# Swapping side chains in an antibody Fv against a Sphingomonas DUF1905 protein

Target, a DUF1905 domain-containing protein: MTDSDDPTHEFETALWRWTPEPPAKGSWHFVTIDGEAADAIRALGFERRMLGGARGFGAVRLRASVNGVPFETSAFPQKESGGYLLPVKAAVRKAAGVGEGDLVTIGLWA

Starting Fv: VH: EVQLVESGGGLVQPGGSLRLSCAASGFTIIPASMHWVRQAPGKGLEWVASIRPFFGIISYADSVKGRFTISADTSKNTAYLQMNSLRAEDTAVYYCARDDPDFSDDDDYFDYWGQGTLVTVSS VL: DIQMTQSPSSLSASVGDRVTITCRASQSISSWLAWYQQKPGKAPKLLIYSASSLASGVPSRFSGSRSGTDFTLTISSLQPEDFATYYCQQYFDDIRTFGQGTKVEIK

A model of the two together, with the target as the first chain:
Amino acid sequence: MTDSDDPTHEFETALWRWTPEPPAKGSWHFVTIDGEAADAIRALGFERRMLGGARGFGAVRLRASVNGVPFETSAFPQKESGGYLLPVKAAVRKAAGVGEGDLVTIGLWA
Amino acid sequence: EVQLVESGGGLVQPGGSLRLSCAASGFTIIPASMHWVRQAPGKGLEWVASIRPFFGIISYADSVKGRFTISADTSKNTAYLQMNSLRAEDTAVYYCARDDPDFSDDDDYFDYWGQGTLVTVSS
Amino acid sequence: DIQMTQSPSSLSASVGDRVTITCRASQSISSWLAWYQQKPGKAPKLLIYSASSLASGVPSRFSGSRSGTDFTLTISSLQPEDFATYYCQQYFDDIRTFGQGTKVEIK
Repeated sequence: MTDSDDPTHEFETALWRWTPEPPAKGSWHFVTIDGEAADAIRALGFERRMLGGARGFGAVRLRASVNGVPFETSAFPQKESGGYLLPVKAAVRKAAGVGEGDLVTIGLWA
Repeated sequence: EVQLVESGGGLVQPGGSLRLSCAASGFTIIPASMHWVRQAPGKGLEWVASIRPFFGIISYADSVKGRFTISADTSKNTAYLQMNSLRAEDTAVYYCARDDPDFSDDDDYFDYWGQGTLVTVSS
Repeated sequence: DIQMTQSPSSLSASVGDRVTITCRASQSISSWLAWYQQKPGKAPKLLIYSASSLASGVPSRFSGSRSGTDFTLTISSLQPEDFATYYCQQYFDDIRTFGQGTKVEIK
């Protein structure tokens, strides 16, 4: 795949964990995306809405990597910051050997 | 065990209203997204609406926008579809469906479906 | 909206046949495509996600593939329980869309 070799944006950030209030169970693991990377995601989402007809509102499907481990996911808008949250699924965390609190290198194809 | 149970279907006149409920058990709807998909008699599947409660993201099909409202009550682990200004073409079995609530497996396809509830809009 | 054009609309086949169903997306959706099976009077059941990944508990005779915007569901050796209607569905966009369905009937 010609556009898959190098990410368009690469940066280091912390992996963090969100859990619901008890008694609910489960968790999310996220990285927070801001700055130029967030701008690129926002532009990608807008471009898709304008070029492809009606599209979803907010979430942006994209290819990402964590410490070089590739996966496809969605970037979700974060209300407070105007940035995005990128969930990092368990299979990716296991393959990359990372967990809550670790600094990770994020690649985005945006 | 994951279960989705729809209720609230029935017979209603054109212009009327109904509220569908989708009670979820075996998972928490906050991290998941919940969806309504309908199927008119003898027809294919049509997506209707989606909600991701954690992110506050709501989407509607053009055919229902402005008439239907999807919502969630996270304290009751239940999604709702408020249907107003009903038309004959809204007659269908309404399914609720989820995508993965545990973001450890954050896939966005409909892995579990309810049994459906019939809505009939007829004079 | 992203339109999904599914073909054929119906087919007749015998137990043991290889069956191929196709879906074409109106634009690139990467691999964000699912296949569902629906039997009369029942809710749909997930078969394939991410274009080619088998859902849990789905027999290995089912497979999915992608070539650009063309997606294929293959049943390598049709069994009696496989006579059903099959739907593709894109989940690239929050506005989800289904193909119109393919009814697989016993010949």

The site includes strands bearing Trp18, Trp28, Phe30, Phe76, Arg61 and Glu72, with neighbouring loops and helices. Antibody residues are marked HC (heavy chain) or LC (light chain), unmarked residues are the target's, and numbering is sequential along each chain.

All structures and binding effects here are predicted, not measured. Each trial is compared with the baseline, the best design so far.

## Trial 1: HC I57V, HC F103H, LC I95R

What happens when three hydrophobic contacts become smaller or more polar?

Result: Computed binding goes down. In the baseline, HC Ile57 rests on Pro77, HC Phe103 on Trp28 and LC Ile95 on Arg55. The variant cannot be placed reliably, so the cause is unclear.

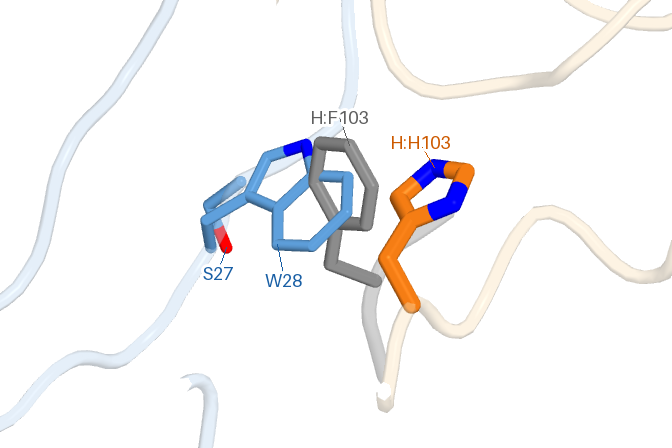
HC F103H near Ser27 and Trp28, with the old side chain gray, the new orange and target residues blue. These views use one predicted model apiece and draw its polar contacts as dashes; only those that persist from model to model count as bonds in the text.

## Trial 2: HC I30T, HC F103W

How does a polar CDR-H1 residue fare alongside a larger CDR-H3 ring?

Result: Computed binding holds level. HC Thr30 gives up isoleucine's contact with Trp18, while HC Trp103 reaches beyond Trp28 to Phe30 and Phe76. Loss and gain may cancel.

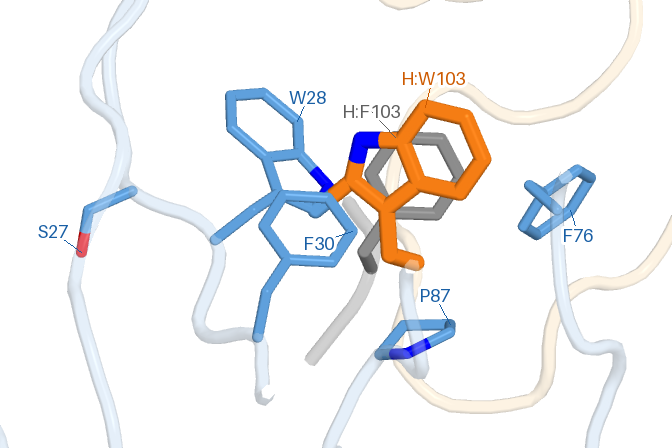
HC F103W near Trp28, Phe30 and Phe76.

## Trial 3: HC F54N, HC G56R, HC D105E, LC R96M

What if CDR-H2 turns more polar while both third loops change?

Result: Computed binding drops sharply, and no dependable pose emerges. HC Phe54 lies against Trp18 and Phe30 in the baseline, so losing its ring is a plausible cause, though none of the swaps is isolated.

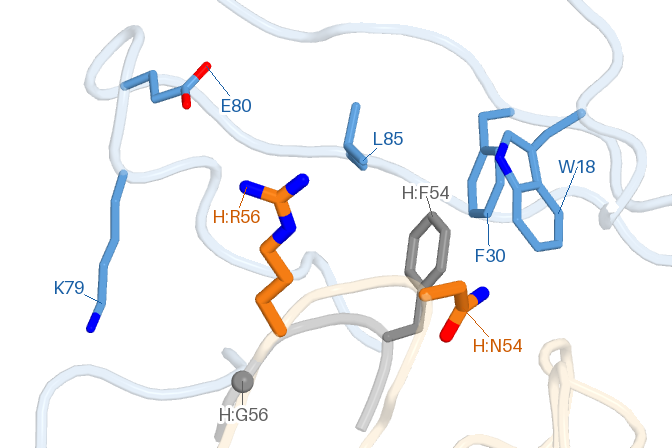
HC F54N and G56R near Trp18, Phe30 and Lys79.

## Trial 4: HC S104T, HC D106N

Does CDR-H3 respond to an added methyl group and a removed charge?

Result: Computed binding barely moves. HC Thr104 trades a backbone hydrogen bond with Ala90 for contact with Trp28, and HC Asn106 loses aspartate's salt bridge to Lys89. New contacts elsewhere, including one between LC Asp1 and Arg55, may compensate.

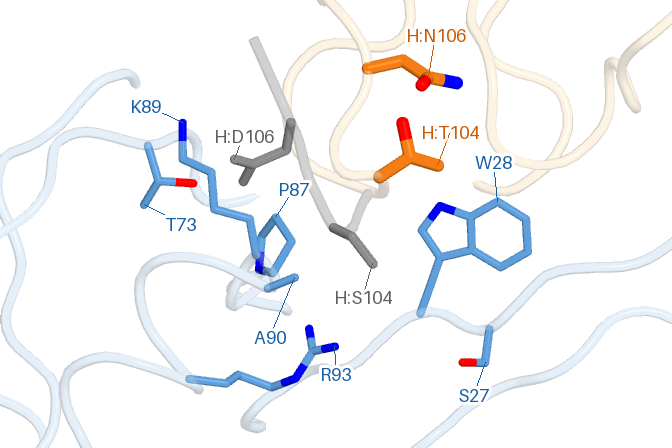
HC S104T and D106N near Trp28, Lys89 and Ala90.

## Trial 5: HC I30S, HC F55Y, LC D93Q

What comes of two new hydroxyls and one acid fewer?

Result: Computed binding falls. The swaps alter HC Ile30 against Trp18, HC Phe55 among Trp28, Phe30 and Phe76, and LC Asp93, which hydrogen-bonds to the backbone of Arg55 and Gly56. Hydroxyls may suit the aromatic patch poorly, but the new pose is too uncertain to tell.

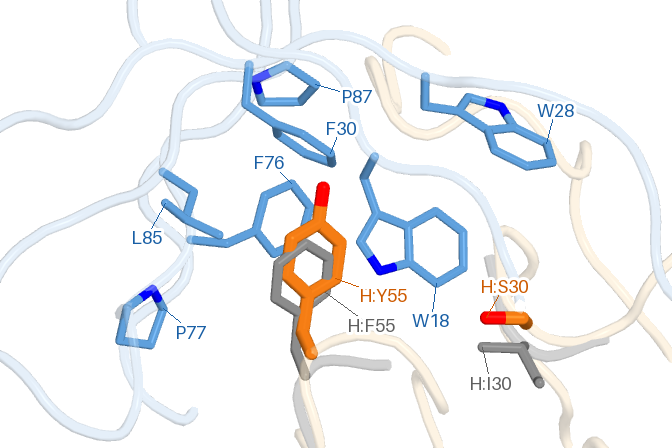
HC F55Y and I30S near Trp18, Trp28, Phe30 and Phe76.

## Trial 6: HC F103Y, LC D94L

How does tyrosine in CDR-H3 pair with leucine in CDR-L3?

Result: Computed binding goes down. The original side chains touch Trp28 and Gly56, respectively. Without a trustworthy pose for the variant, contacts offer no explanation.

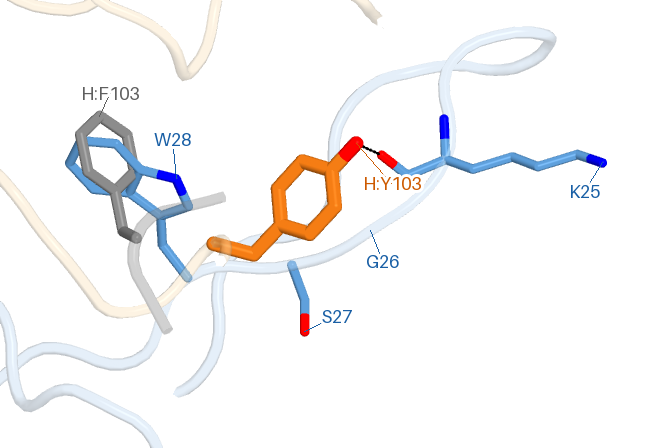
HC F103Y near Ser27 and Trp28.

## Trial 7: HC R52Y, HC F103Y

What if that tyrosine is paired with another in CDR-H2?

Result: Computed binding goes up, and this becomes the baseline. HC Tyr52 keeps arginine's contact with Phe76 without holding a positive charge near Arg61, probably easing repulsion. HC Tyr103 adds Phe76 and Pro87 to its Trp28 contact. Since F103Y also appears in trial 6, the accompanying swap evidently matters.

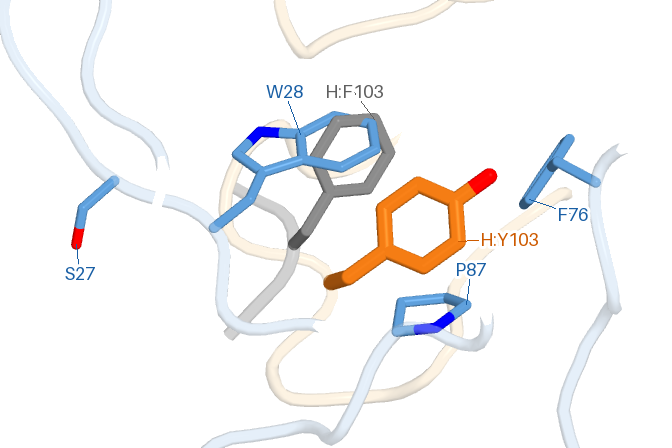
HC F103Y near Trp28, Phe76 and Pro87.

## Trial 8: HC P31E, HC D102F, HC S104D, HC D108T

What follows from moving acids around and adding a CDR-H3 ring?

Result: Computed binding declines. HC Phe102 gains contacts with Trp28, Phe76 and Pro87, and HC Asp104 pairs with Arg93. However, HC Glu31 loses proline's contact with Trp18, and HC Tyr103 leaves Phe76. The new ring may merely compete with its neighbour.

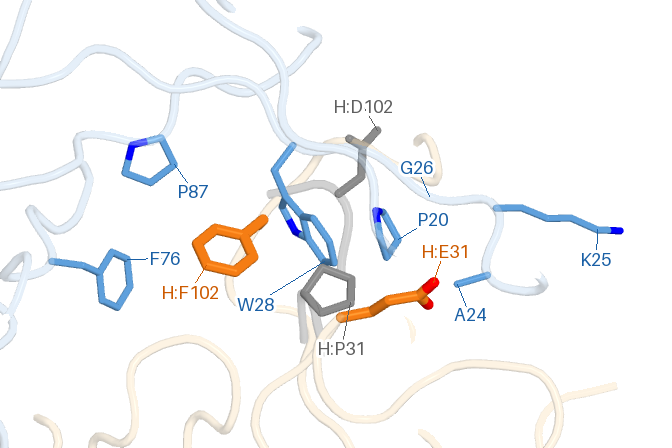
HC P31E and D102F near Pro20, Trp28 and Phe76.

## Trial 9: HC P31L, HC D102S, LC I95L

How do leucines in CDR-H1 and CDR-L3 fare with a serine in CDR-H3?

Result: Computed binding rises sharply, and all three swaps enter the baseline. HC Leu31 keeps Trp18 and Trp28 and adds Gly26 and Ser27, while HC Ile30 gains a backbone hydrogen bond to Trp28. HC Ser102 only grazes Lys89, and LC Leu95 stays on Arg55. A closer CDR-H1 fit is a likely reason, though unproven.

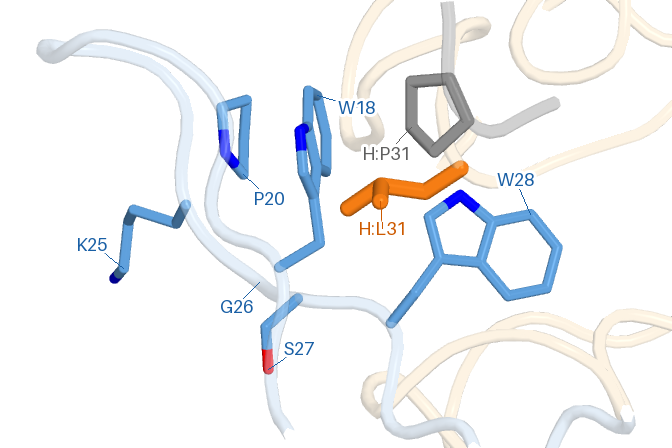
HC P31L near Trp18, Gly26, Ser27 and Trp28.

## Trial 10: HC I57T, LC D93Q

What do neutral polar side chains do in CDR-H2 and CDR-L3?

Result: Computed binding goes down. HC Thr57 keeps Pro77 but loses Phe76, and LC Gln93 lacks aspartate's hydrogen bond to the Arg55 backbone. Either loss could be responsible.

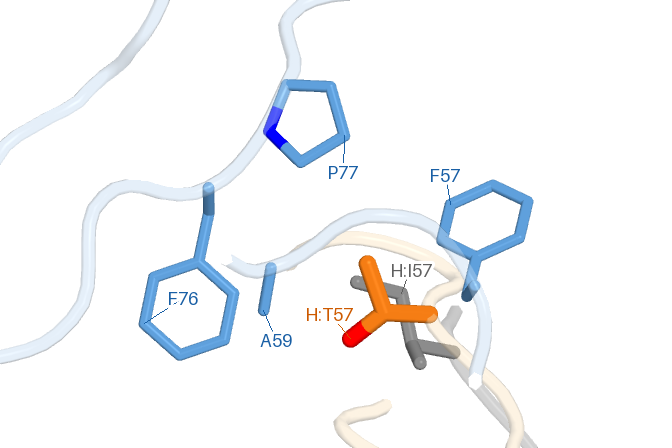
HC I57T near Phe76 and Pro77.

## Trial 11: HC I30L, HC Y103V

What if an isoleucine becomes leucine and the CDR-H3 tyrosine becomes valine?

Result: Computed binding falls steeply. HC Val103 still touches Trp28 and Phe76 but loses Pro87 and cannot make tyrosine's hydrogen bonds to Arg61 and Ser74. HC Leu30 keeps Trp18, but its backbone bond to Trp28 disappears. Both losses may contribute.

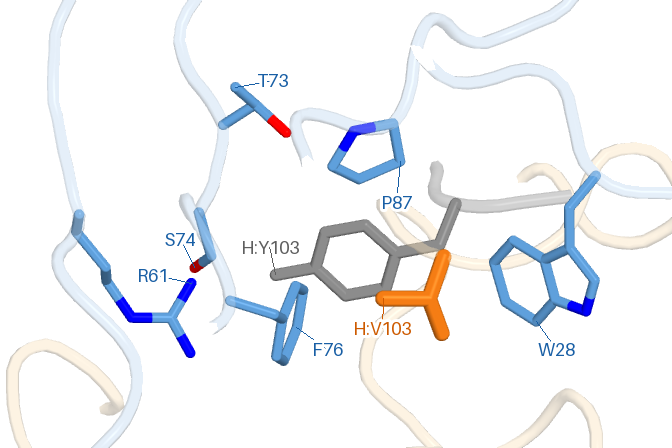
HC Y103V near Trp28, Arg61, Ser74 and Phe76.

## Trial 12: HC I57M, HC D107M

What difference do methionines make in CDR-H2 and CDR-H3?

Result: Computed binding is essentially unchanged. The long, flexible HC Met57 adds the target's Phe57 to Phe76 and Pro77, while HC Met107 forfeits aspartate's hydrogen bond to the Ala91 backbone. These may offset each other.

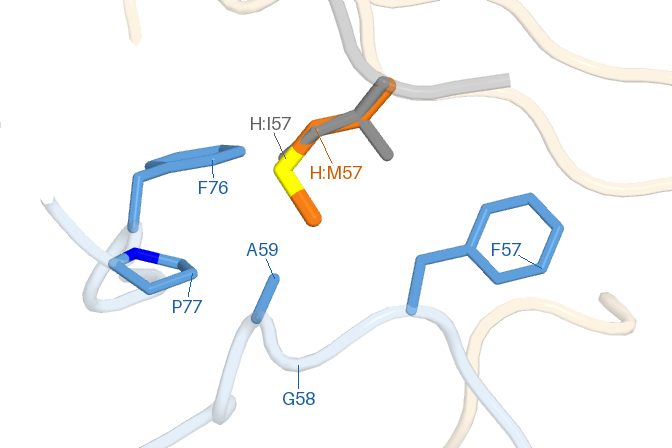
HC I57M near Phe57, Phe76 and Pro77.

## Trial 13: HC L31I, HC F54I, HC Y103S

How do isoleucines and a serine perform opposite Trp28?

Result: Computed binding goes down by a wide margin. HC Ile54 keeps Trp18 but loses Trp28 and Phe30, and HC Ser103 merely brushes Ser27. HC Ile31 exchanges Gly26 and Ser27 for Pro20 and a backbone bond to Trp28. Removing two rings probably leaves the aromatic patch poorly covered.

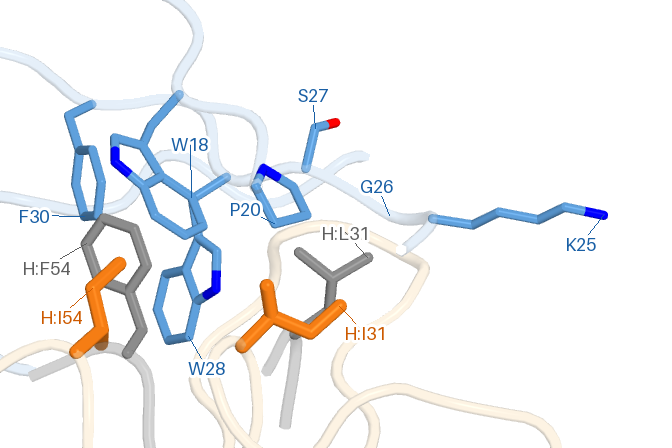
HC L31I and F54I near Trp18, Trp28 and Phe30.

## Trial 14: HC L31W, HC F55P, HC Y103H, HC D105N

What happens when all three heavy-chain loops change together?

Result: There is a large drop in computed binding, with no reliable pose. In the baseline, HC Leu31, HC Phe55 and HC Tyr103 all touch Trp28, and HC Asp105 forms a salt bridge with Arg93. Proline could also distort CDR-H2, but no single cause can be identified.

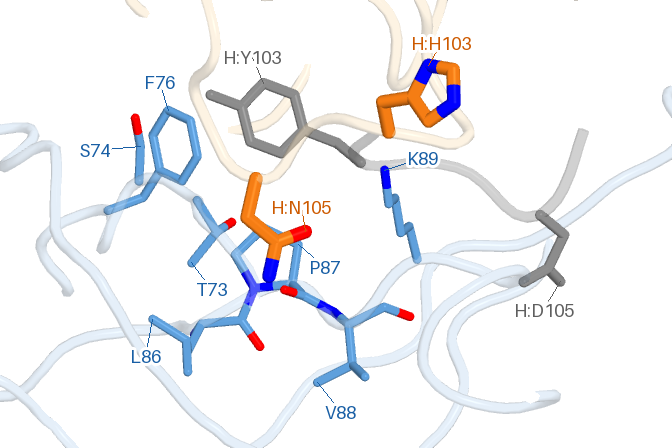
HC D105N and Y103H, laid onto the earlier design's pose, near Ser74, Phe76 and Lys89.

## Trial 15: LC S50V, LC Y91E, LC F92Q, LC D94Y

What about a CDR-L2 valine with rearranged rings and acids in CDR-L3?

Result: Computed binding decreases. LC Tyr94 reaches Arg61, Ser74 and Phe76 but loses hydrogen bonds to the Arg55 and Phe57 backbone. LC Glu91 replaces ring packing on Arg61 with a backbone bond, LC Gln92 hardly reaches Arg48, and LC Val50 makes no lasting contact. LC Trp32 also loses its bond to Glu72. The losses apparently outweigh the gains.

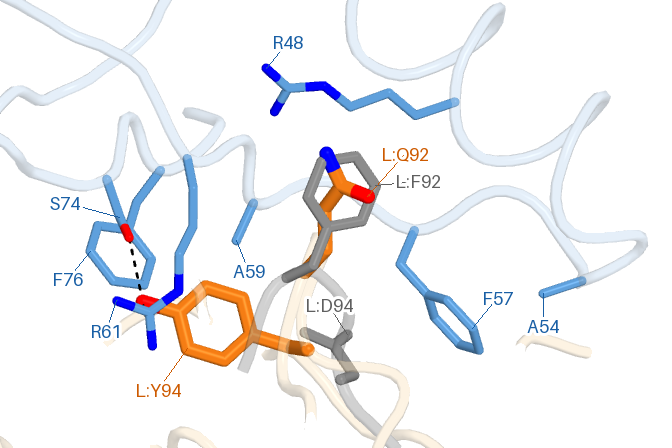
LC D94Y and F92Q near Arg48, Arg61, Ser74 and Phe76.

## Trial 16: HC T28D, HC I57L, HC I58T, LC F92L

How do two polar swaps combine with leucines in CDR-H2 and CDR-L3?

Result: Computed binding goes up, and all four swaps are kept. HC Leu57 retains Phe76 and Pro77, and LC Leu92 keeps Arg48 but loses Ala54. HC Asp28 only skims the loop around Ala24, and HC Thr58 has no stable contact. Elsewhere, HC Ile30 gains Pro20 and LC Gln27 gains Leu51, which may help, but the swapped residues' own contacts do not explain the rise.

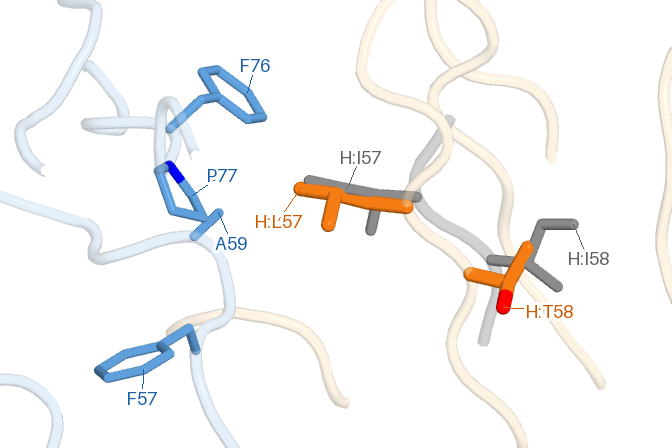
HC I57L and I58T near Phe57, Phe76 and Pro77.

## The resulting design

The best design comes from trial 16: VH: EVQLVESGGGLVQPGGSLRLSCAASGFDIILASMHWVRQAPGKGLEWVASIYPFFGLTSYADSVKGRFTISADTSKNTAYLQMNSLRAEDTAVYYCARDDPSYSDDDDYFDYWGQGTLVTVSS VL: DIQMTQSPSSLSASVGDRVTITCRASQSISSWLAWYQQKPGKAPKLLIYSASSLASGVPSRFSGSRSGTDFTLTISSLQPEDFATYYCQQYLDDLRTFGQGTKVEIK

It carries HC T28D, P31L, R52Y, I57L, I58T, D102S and F103Y, plus LC F92L and I95L. Its computed binding is far above the start's, and its interface is predicted with confidence.

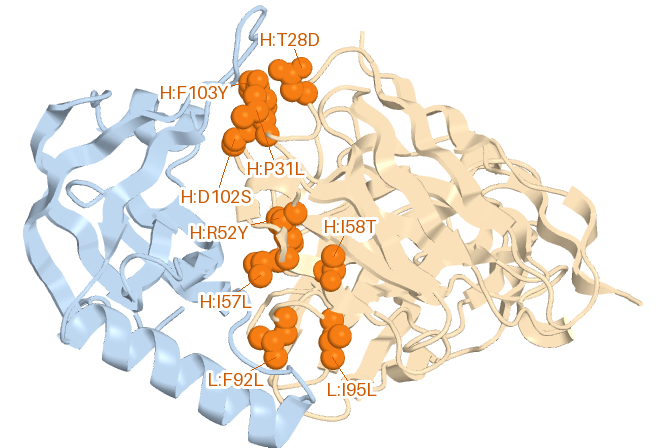
The final complex, with the target pale blue, the binder pale orange and changed side chains as orange spheres.

## What does this target want from a binder?

The predictions favor hydrophobic cover over Trp18, Trp28, Phe30 and Phe76. HC Ile30 and HC Leu31 supply aliphatic packing, while HC Phe54 and HC Phe55 supply rings. Beside Phe76, they favor uncharged HC Tyr52 and a sizeable nonpolar residue at HC 57, such as leucine.

At HC 103, tyrosine or tryptophan appears acceptable, while every variant with histidine, valine or serine there loses computed binding. HC Tyr103 is not among the final model's firm contacts, however, so its role is uncertain.

The light chain covers the charged side of the site. LC Trp32 and LC Tyr91 lay rings against Arg61, LC Trp32 and LC Ser50 hydrogen-bond to Glu72, and LC Leu92 rests on Arg48.

The predictions discourage removing the CDR-H2 rings, shrinking HC 57 or replacing the aspartates at LC 93 and 94. Positive charge near Arg61 also looks unfavorable, although LC Arg96 remains there. Because every trial combines swaps, these preferences are inferences about each position.